Minibinder against a tetratricopeptide repeat protein from Nitrospinaceae

A tryptophan near the C-terminal end of the target is the most distinctive feature of this site: a broad, mostly nonpolar ring system set among lysines. The target is a tetratricopeptide repeat protein from Nitrospinaceae, possibly a single domain of a longer chain. Such repeats are pairs of helices that commonly serve as docking surfaces for other proteins.

Target sequence: MALVEKKDLDSALEILLPVSKVETRNPKILIAICKVYTKKGFFTAATGYCEKALNLNADNYEAMNRLAWLYAKKSVNLQKALELSSKTLEAFPNRPEFIDTLSEIFYVQGETEKAVEKIQEAIKLMPNNAYYKQQLWKFKNIKPKSPA

The tryptophan is W137, with K133, K138 and K140 close by in the same helical stretch and I142, K143 and K145 in the loop that follows. A binder here has to offer something to both greasy and positively charged surface.

The binder was a 93-residue minibinder with four helices and a loose C-terminal tail. It began as follows.

Starting design: SSSLSSLSPNAQAAVAFRAELLRENGGNLVNLQEELDEDEDEDEDEDEEDDEDDDFATLLAKYRAAKSKKRRKRLLKRMFILMFQEYDPFPNQ

Co-folded model of the target and the binder:
């Protein structure tokens, strides 16, 4: 992470965290904090804020997807991750970020062939997005640490 | 607190080196990674199995000292693998 990006993320938290303690029932603030902690790599903190946001608004598909992704990255609650991811794809079957999350869940579970097939769907939808191609490279070249 | 200053020396080196690669490659590493996926180097990587257990800082030092383009490419692929294992270089895509 570049130093300039890190400063922007720290500045965002300096604003968002105090506001979240005053507006305790605002899922938009909680999701914003979840995103910032995700970008900083603090996945446990991010998970907590995304869980709170989803408890306040159960129909937030962005929060569902982010939480499923966070569970996959932590290699925990993988059945819940599948449930959340399935709900996002049921509602929006052609959103590449939702497809990517399912591919990550398959990868962490050791279902490498399924992960490759899914991420190729995201690449077909967004061929100019470098991230999905990098996901494909990861799935082909790197064994997951803890297959569920 | 700064995530970089709280990271291990290996993680700090990985973050800094990834930023360097991004600057050199126009903001994404797809072409470089696809180059590393080509199989020309696999036969000779078996002769250098002592790199398999090296941490990132050691691989980086070897990479910067390497004179052979082929050896640098092999070391770079190992460093990419460790970067993904140590942290997600694109955690919010």
């Amino acid at each position: 992470m570049a130093l300039v990006e890190k400063k922007d993320l720290d500045s965002a938290l300096e604003i968002l965290l105090p506001v979240s303690k005053v507006e305790t029932r605002n899922p938009k603030i909680l999701i914003a904090i979840c995103k910032v902690y995700t970008k900083k790599g603090f996945f446990t903190a991010a998970t907590g804020y995304c869980e709170k946001a989803l408890n306040l608004n159960a129909d937030n598909y962005e929060a569902m997807n982010r939480l499923a992704w966070l569970y996959a990255k932590k290699s925990v609650n993988l059945q819940k991750a599948l449930e959340l991811s399935s709900k996002t794809l049921e509602a929006f079957p052609n959103r590449p970020e939702f497809i990517d999350t399912l591919s990550e869940i398959f990868y962490v579970q050791g279902e490498t062939e399924k992960a490759v097939e899914k991420i190729q769907e995201a690449i077909k939808l967004m061929p100019n997005n470098a991230y999905y191609k990098q996901q494909l490279w990861k799935f082909k070249n790197i064994k997951p640490k803890s297959p569920a | 607190s700064s995530s970089l200053s709280s990271l291990s020396p290996n993680a700090q080196a990985a973050v800094a080196f990834r930023a360097e690669l991004l600057r050199e490659n126009g903001g994404n590493l797809v072409n470089l990674q696809e180059e590393l996926d080509e199989d020309e180097d696999e036969d000779e990587d078996e002769d250098e199995e002592d790199d398999e257990d090296d941490d990132f800082a050691t691989l980086l030092a070897k990479y910067r000292a390497a004179k052979s383009k082929k050896r640098r490419k092999r070391l770079l692929k190992r460093m990419f693998i460790l970067m993904f294992q140590e942290y997600d270089p694109f955690p919010n895509q």

Every structure and binding effect below was computed, and however plausible, none has been measured. Each round applied one or two mutations to the working design, and they were carried forward only if binding was predicted to improve.

Round 1. The mutation was Q93L, at the last residue of the C-terminal tail. In the Q93L variant, recognition of the target was predicted to be about equal to that of the working design, so Q93 stayed. The starting design had no reliable modelled pose, which leaves no earlier contacts to compare. In the variant's model, the binder's L93 rested against the target's W69. Leucine is nonpolar and suits a tryptophan surface, but one such contact at the chain end apparently added little.

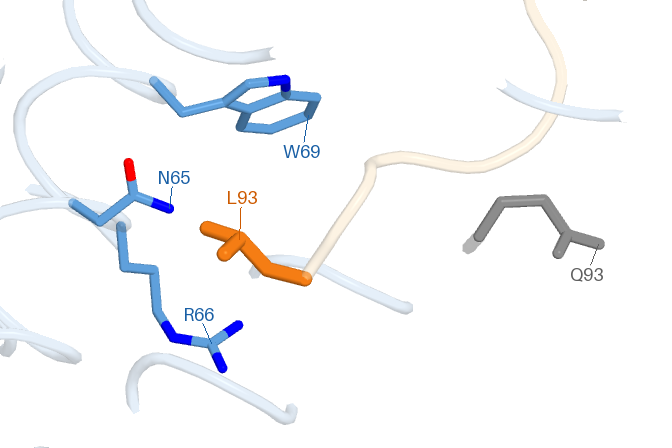
Binder mutation Q93L near target residues N65, R66 and W69, with the old side chain in gray, the new one in orange and the target in blue. Dashes in these pictures mark polar contacts in a single prediction; the text goes by what most predictions agree on, which may be fewer bonds.

Round 2. E34L in helix 2 was combined with Q85F in helix 4. Together in the binder, when compared with the working design, they were predicted to produce looser binding, and neither was kept. Neither the working design nor the variant had a dependable pose, so contacts cannot explain the result. The pair also leaves open which mutation did the harm.

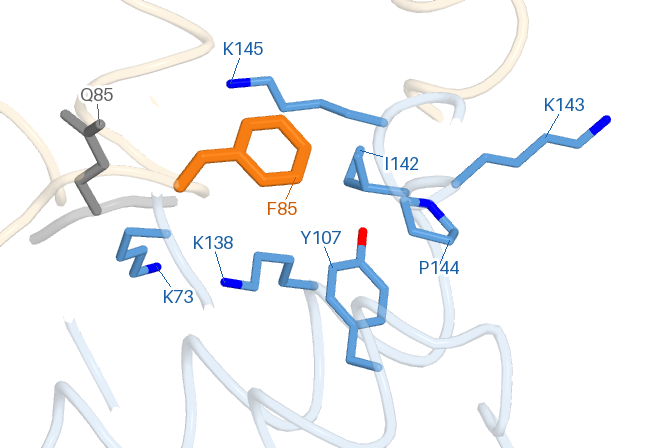
Binder mutation Q85F, with target residues K73, Y107, K138, I142, K143, P144 and K145 drawn around it.

Round 3. A19D in helix 1 was paired with P89L in the loop after helix 4. Relative to the working design, binding was predicted to improve, and both mutations were carried forward. The model now settled into a confident pose, yet neither D19 nor L89 held a steady contact with the target. The contacts therefore do not explain the gain, and it cannot be divided between the two.

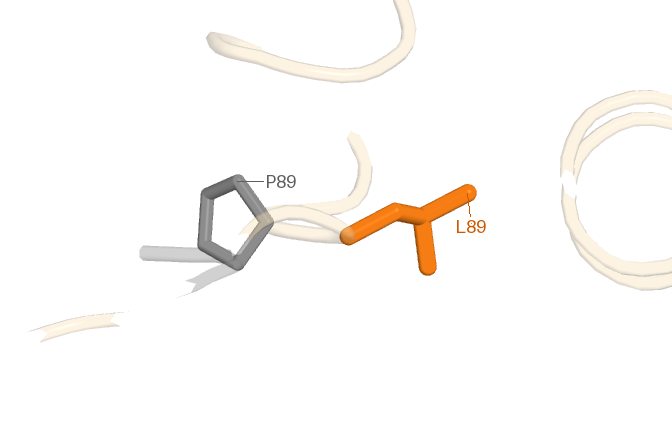
Binder mutation P89L, with no target residue close enough to be drawn.

Round 4. F80W in helix 4 came with Q93M at the chain end. As a result of F80W and Q93M, affinity toward the target was predicted to be lost by a wide margin, so F80 and Q93 were retained. In the working design, F80 lay against the target's W137. The side chain of Q93 hydrogen-bonded to N65, D100, T101 and the backbone of E97, and also touched W69 and Y131. The variant had no reliable pose. Methionine cannot replace glutamine's hydrogen bonds, which may have contributed, although Q93L had cost nothing in the poorly posed starting design. The share due to F80W is unknown.

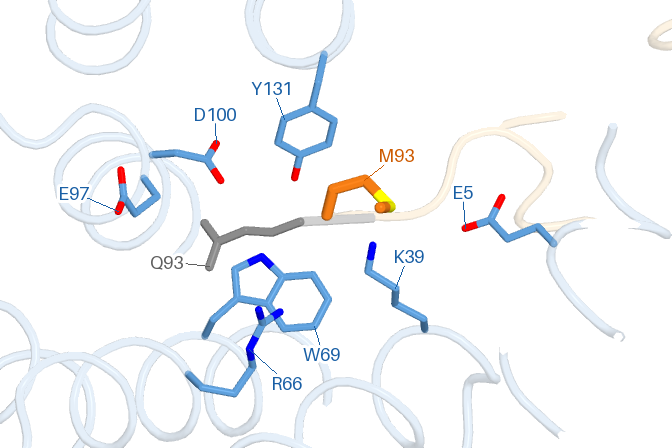
Binder mutation Q93M among target residues E5, K39, R66, W69, E97, D100 and Y131.

Round 5. The mutation was Q33M, in helix 2. Binding after Q33M was predicted to be stronger, and M33 joined the working design. Q33 had touched W137 and hydrogen-bonded to it through its own backbone. M33 kept that backbone bond and lay against both W137 and Q134. Elsewhere, the binder's E86 gained a salt bridge with K145, and N92 came to rest on Y131. A likely reason for the gain is that methionine's long nonpolar side chain suits the tryptophan better than a polar amide does.

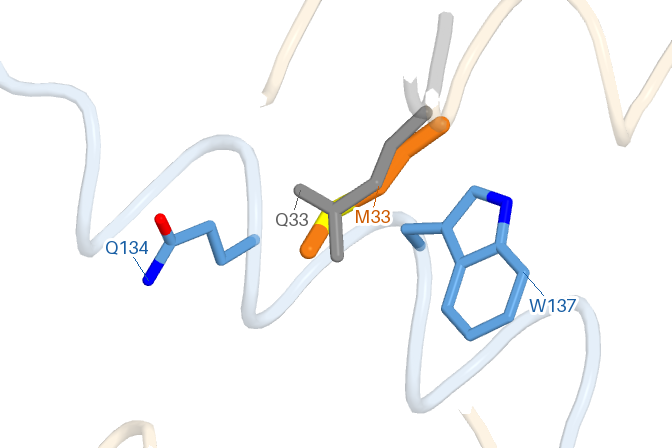
Binder mutation Q33M beside target residues Q134 and W137.

Round 6. The mutation was F80M, in helix 4. The F80M variant was modelled as a weaker binder than the working design, and F80 was kept. Both side chains lay against the target's W137, so the list of contacts did not change. The quality of the contact may have: phenylalanine offers a flat aromatic ring to the tryptophan, and methionine does not.

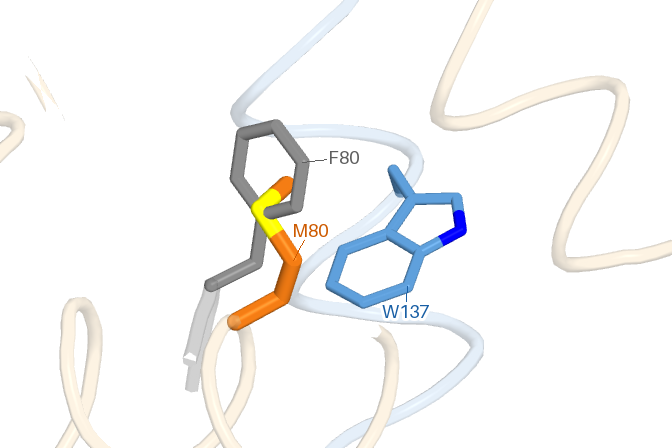
Binder mutation F80M beside target residue W137.

Round 7. R18E in helix 1 was combined with F80V in helix 4. In the R18E and F80V variant, recognition of the target was predicted to be poorer than in the working design, and neither mutation was kept. R18 had only grazed the target's M1, whereas the side chain of E18 hydrogen-bonded to M1's backbone. V80 still met W137, but with a smaller side chain. The binder's K77 no longer touched N141, and F84 no longer touched Q134. L29 gained a backbone hydrogen bond to Q134, and D37 came to rest on W137. Valine's smaller surface may have left W137 less well covered, though the paired mutation prevents a firm assignment.

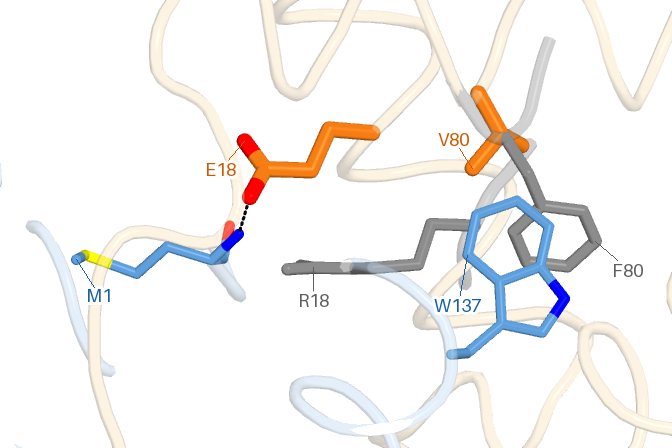
Binder mutations F80V and R18E, with target residues M1 and W137 drawn.

Round 8. The mutation was N92L, in the C-terminal tail. N92L in the binder, when compared with the working design, was predicted to produce looser binding, and N92 stayed. N92 had touched W69 and Y131, and it hydrogen-bonded to D100 with its side chain and to Y131 with its backbone. L92 kept only the contact with W69, and E86 lost its salt bridge with K145. Leucine's side chain cannot hydrogen-bond, which probably accounts for part of the loss.

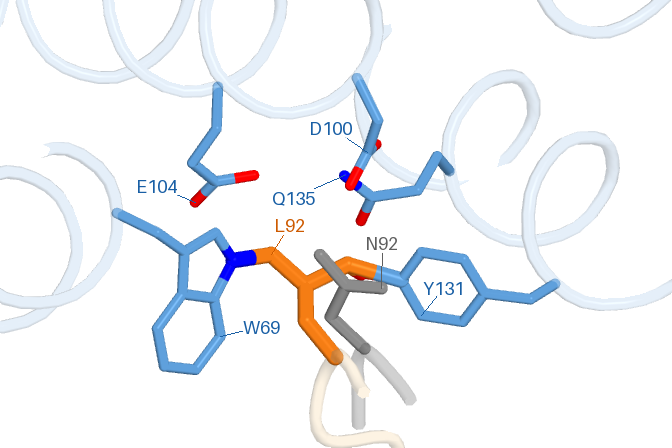
Binder mutation N92L near target residues W69, D100, E104, Y131 and Q135.

Round 9. M33F in helix 2 was paired with F84W in helix 4. Relative to the working design, binding was predicted to deteriorate greatly, and both original residues were retained. Each new side chain touched the same target residues as the old one: Q134 and W137 for position 33, and Q134, W137, K138 and I142 for position 84. The backbone bond from position 33 to W137 also survived. Away from the mutations, the E86 salt bridge with K145 and the N92 contact with Y131 disappeared, while Q93 gained a contact with Y131. Bulkier rings may have fitted poorly on a surface that was already covered, but the two cannot be separated.

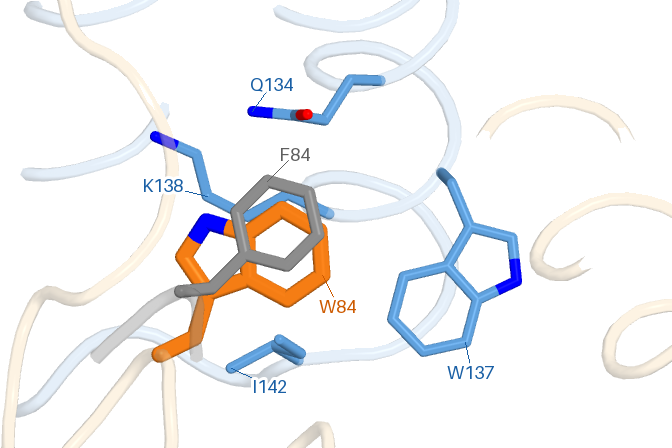
Binder mutation F84W against target residues Q134, W137, K138 and I142.

Round 10. I81N in helix 4 came with D88L in the loop just beyond it. As a result of I81N and D88L, affinity toward the target was predicted to be lost by a wide margin, and neither mutation was carried forward. Position 81 touched I142 both before and after. D88 had formed a salt bridge with K73, while L88 lay against F43 instead. K77 lost its hydrogen bond and its packing contact with N141, and Q85 gained a hydrogen bond to Y107. Uncharged leucine cannot pair with a lysine, a plausible part of the cost, but asparagine's polarity beside I142 may matter as well.

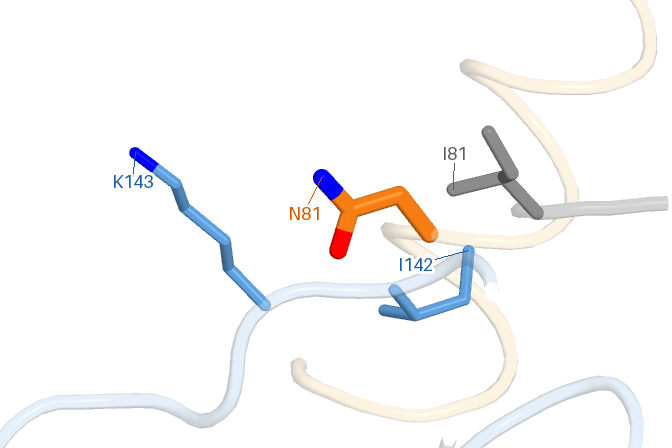
Binder mutation I81N near target residues I142 and K143.

Round 11. R18S in helix 1 was combined with D37Q in helix 2. Binding after R18S and D37Q was predicted to be much weaker, so R18 and D37 remained. D37 had hydrogen-bonded to the target's W137 and N141. Q37 only skimmed W137, K140 and N141, while S18 gave up R18's faint touch on M1. Glutamine is polar but carries no charge, and a negative side chain is probably more welcome near K140. The pairing leaves some doubt.

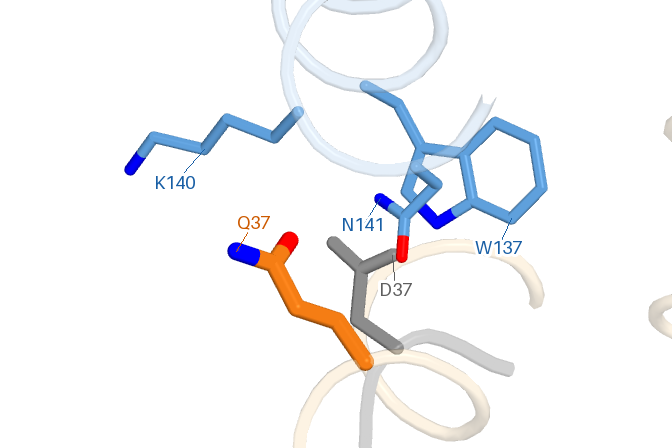
Binder mutation D37Q near target residues W137, K140 and N141.

Round 12. The mutation was E34L, in helix 2, this time on its own. The E34L variant was modelled as a weaker binder than the working design, and E34 was kept. Neither side chain held a steady contact with the target, so the contacts do not explain the loss. The result does show that E34L was predicted to be harmful without Q85F, its partner in round 2.

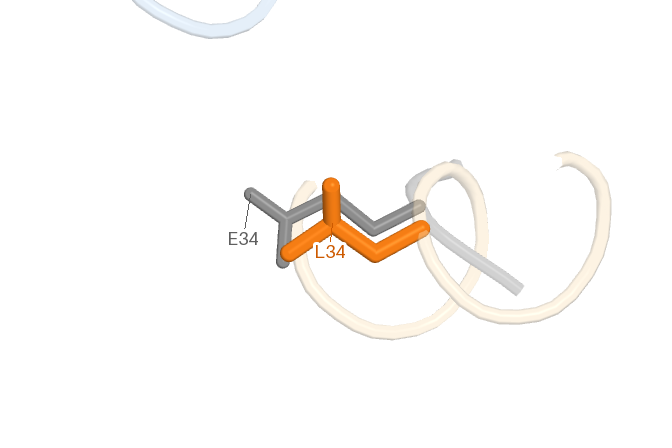
Binder mutation E34L, with no target residue close enough to be drawn.

Round 13. The mutation was M33D, in helix 2. In the M33D variant, recognition of the target was predicted to be far poorer than in the working design, and M33 stayed. The binder's pose shifted. D33 left Q134 and W137, lost the backbone bond to W137 and settled against K133. V30 lost A130, and D37 lost its hydrogen bonds to W137 and N141. New contacts formed in the tail, from N92 to F43 and from Q93 to N65 and the backbone of E97, but they did not compensate. A short, charged side chain is probably a poor match for W137, even with a lysine nearby.

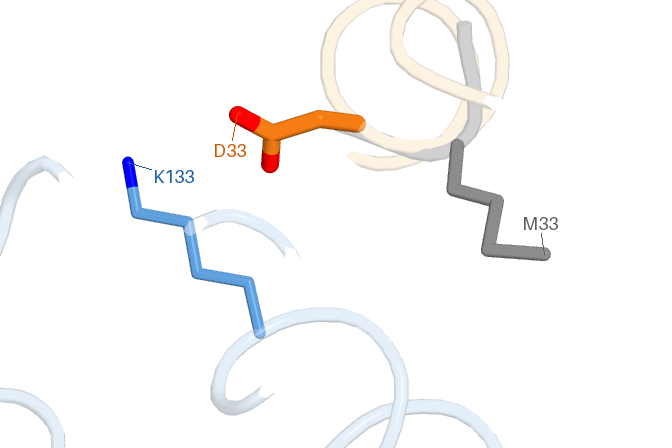
Binder mutation M33D beside target residue K133.

Round 14. M33F in helix 2 was paired with A57I in helix 3. Together in the binder, when compared with the working design, they were predicted to produce much looser binding, and neither was kept. F33 again matched M33's contacts with Q134 and W137, including the backbone bond, and position 57 touched nothing on the target before or after. The one listed loss was the salt bridge between E86 and K145. Phenylalanine's rigid ring may sit less comfortably here than methionine's flexible chain, but M33F has never been tried alone.

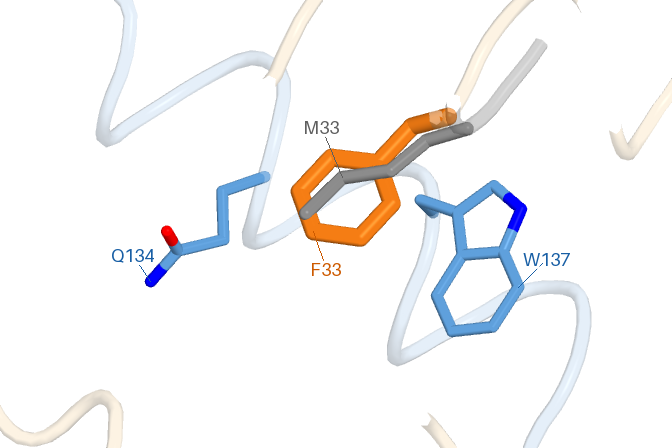
Binder mutation M33F beside target residues Q134 and W137.

Round 15. L7A in the N-terminal loop came with D37K in helix 2. Relative to the working design, binding was predicted to deteriorate, and both original residues were retained. Position 7 had no steady target contact in either version. D37's hydrogen bonds to W137 and N141 gave way to K37 lying against W137, with its positive charge close to that of K140. N92 gained a hydrogen bond to W69. Repulsion between like charges is a reasonable explanation, though L7A may have contributed.

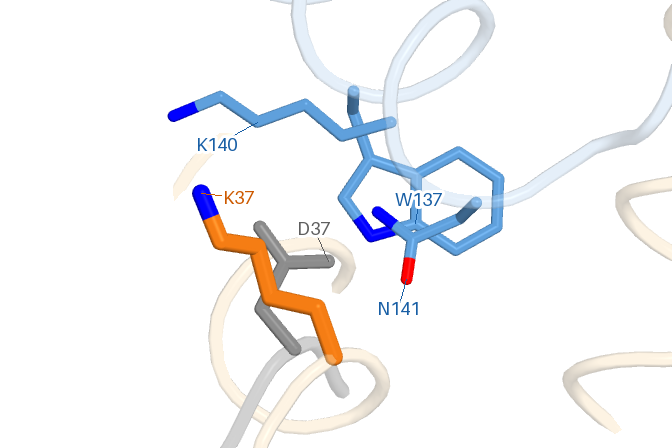
Binder mutation D37K near target residues W137, K140 and N141.

Round 16. S5Q in the N-terminal loop was combined with N28T in the loop before helix 2. As a result of S5Q and N28T, affinity toward the target was predicted to be gained, and both mutations were carried forward. Position 5 made no steady contact before or after. N28 had rested on the target's A130, which T28 scarcely reached. The contacts thus give no reason for the gain, and neither mutation can be credited alone.

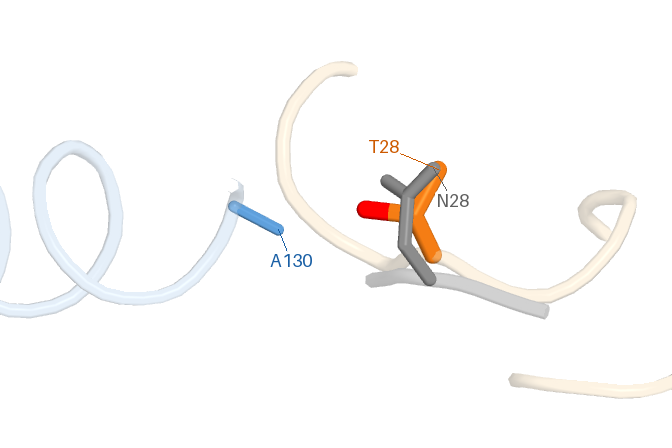
Binder mutation N28T near target residue A130.

Round 17. F17R in helix 1 was paired with N31S in helix 2. Binding after F17R and N31S was predicted to be much weaker, and neither mutation was kept. Neither position touched the target in either version, yet the pose shifted. M33 lost its backbone bond to W137, K77 lost its contact with N141, and Q85 lost its side-chain bond to the backbone of K143. Exchanging a nonpolar ring for a charged arginine may have disturbed the binder's own packing, though N31S could also have played a part.

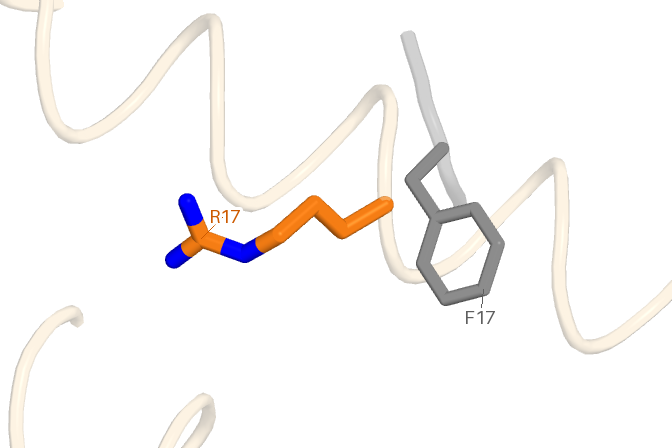
Binder mutation F17R, with no target residue close enough to be drawn.

The best design overall was the one from round 16, carrying S5Q, A19D, N28T, Q33M and P89L. It was predicted to bind far better than the starting design, with a confident interface.

Final design: SSSLQSLSPNAQAAVAFRDELLRENGGTLVNLMEELDEDEDEDEDEDEEDDEDDDFATLLAKYRAAKSKKRRKRLLKRMFILMFQEYDLFPNQ

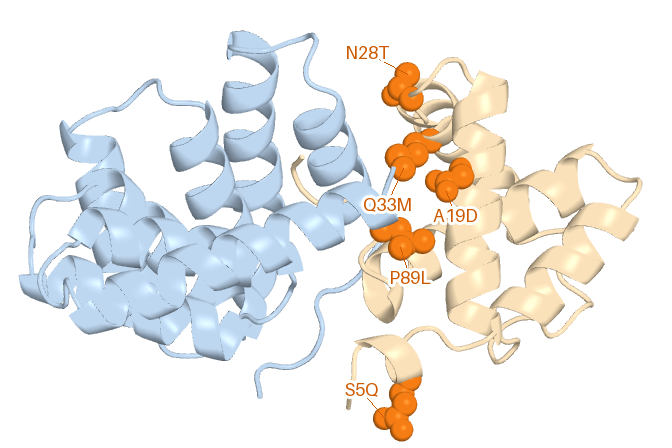
The whole final complex, with the target in pale blue, the binder in pale orange and the side chains that differ from the start as orange spheres.

What this target wants from a binder, as far as the predictions go, is a nonpolar surface over W137 with well-placed polar and charged groups around it. Helices 2 and 4 carry most of the modelled interface. At position 33, the predictions favor methionine, a flexible nonpolar side chain. Glutamine was weaker and aspartate much weaker, while phenylalanine did badly both times, though always with a partner. At position 80, they favor phenylalanine: methionine alone was weaker, and valine and tryptophan also lost ground in pairs. F84 and I81 add nonpolar contact around W137 and I142, and the only replacements tried, F84W and I81N, each sat in a pair that fared far worse.

Around this patch, the predictions favor a negative charge at position 37, near K140, since both glutamine and lysine there accompanied losses. K77 and Q85 add polar contacts with N141 and the backbone of K143. V30 rests on A130 and K133, and F90 on Q134, but neither position was varied. In the tail, asparagine at 92 is favored over leucine. D88 may help by pairing with K73, though its one replacement came with I81N.

The predictions advise against trading phenylalanine for other side chains at 80, placing charge directly on W137 from position 33, or adding positive charge beside the lysines. They also warn that residues away from the interface matter: E34L was harmful without touching the target, and the gains of rounds 3 and 16 remain unexplained by contacts.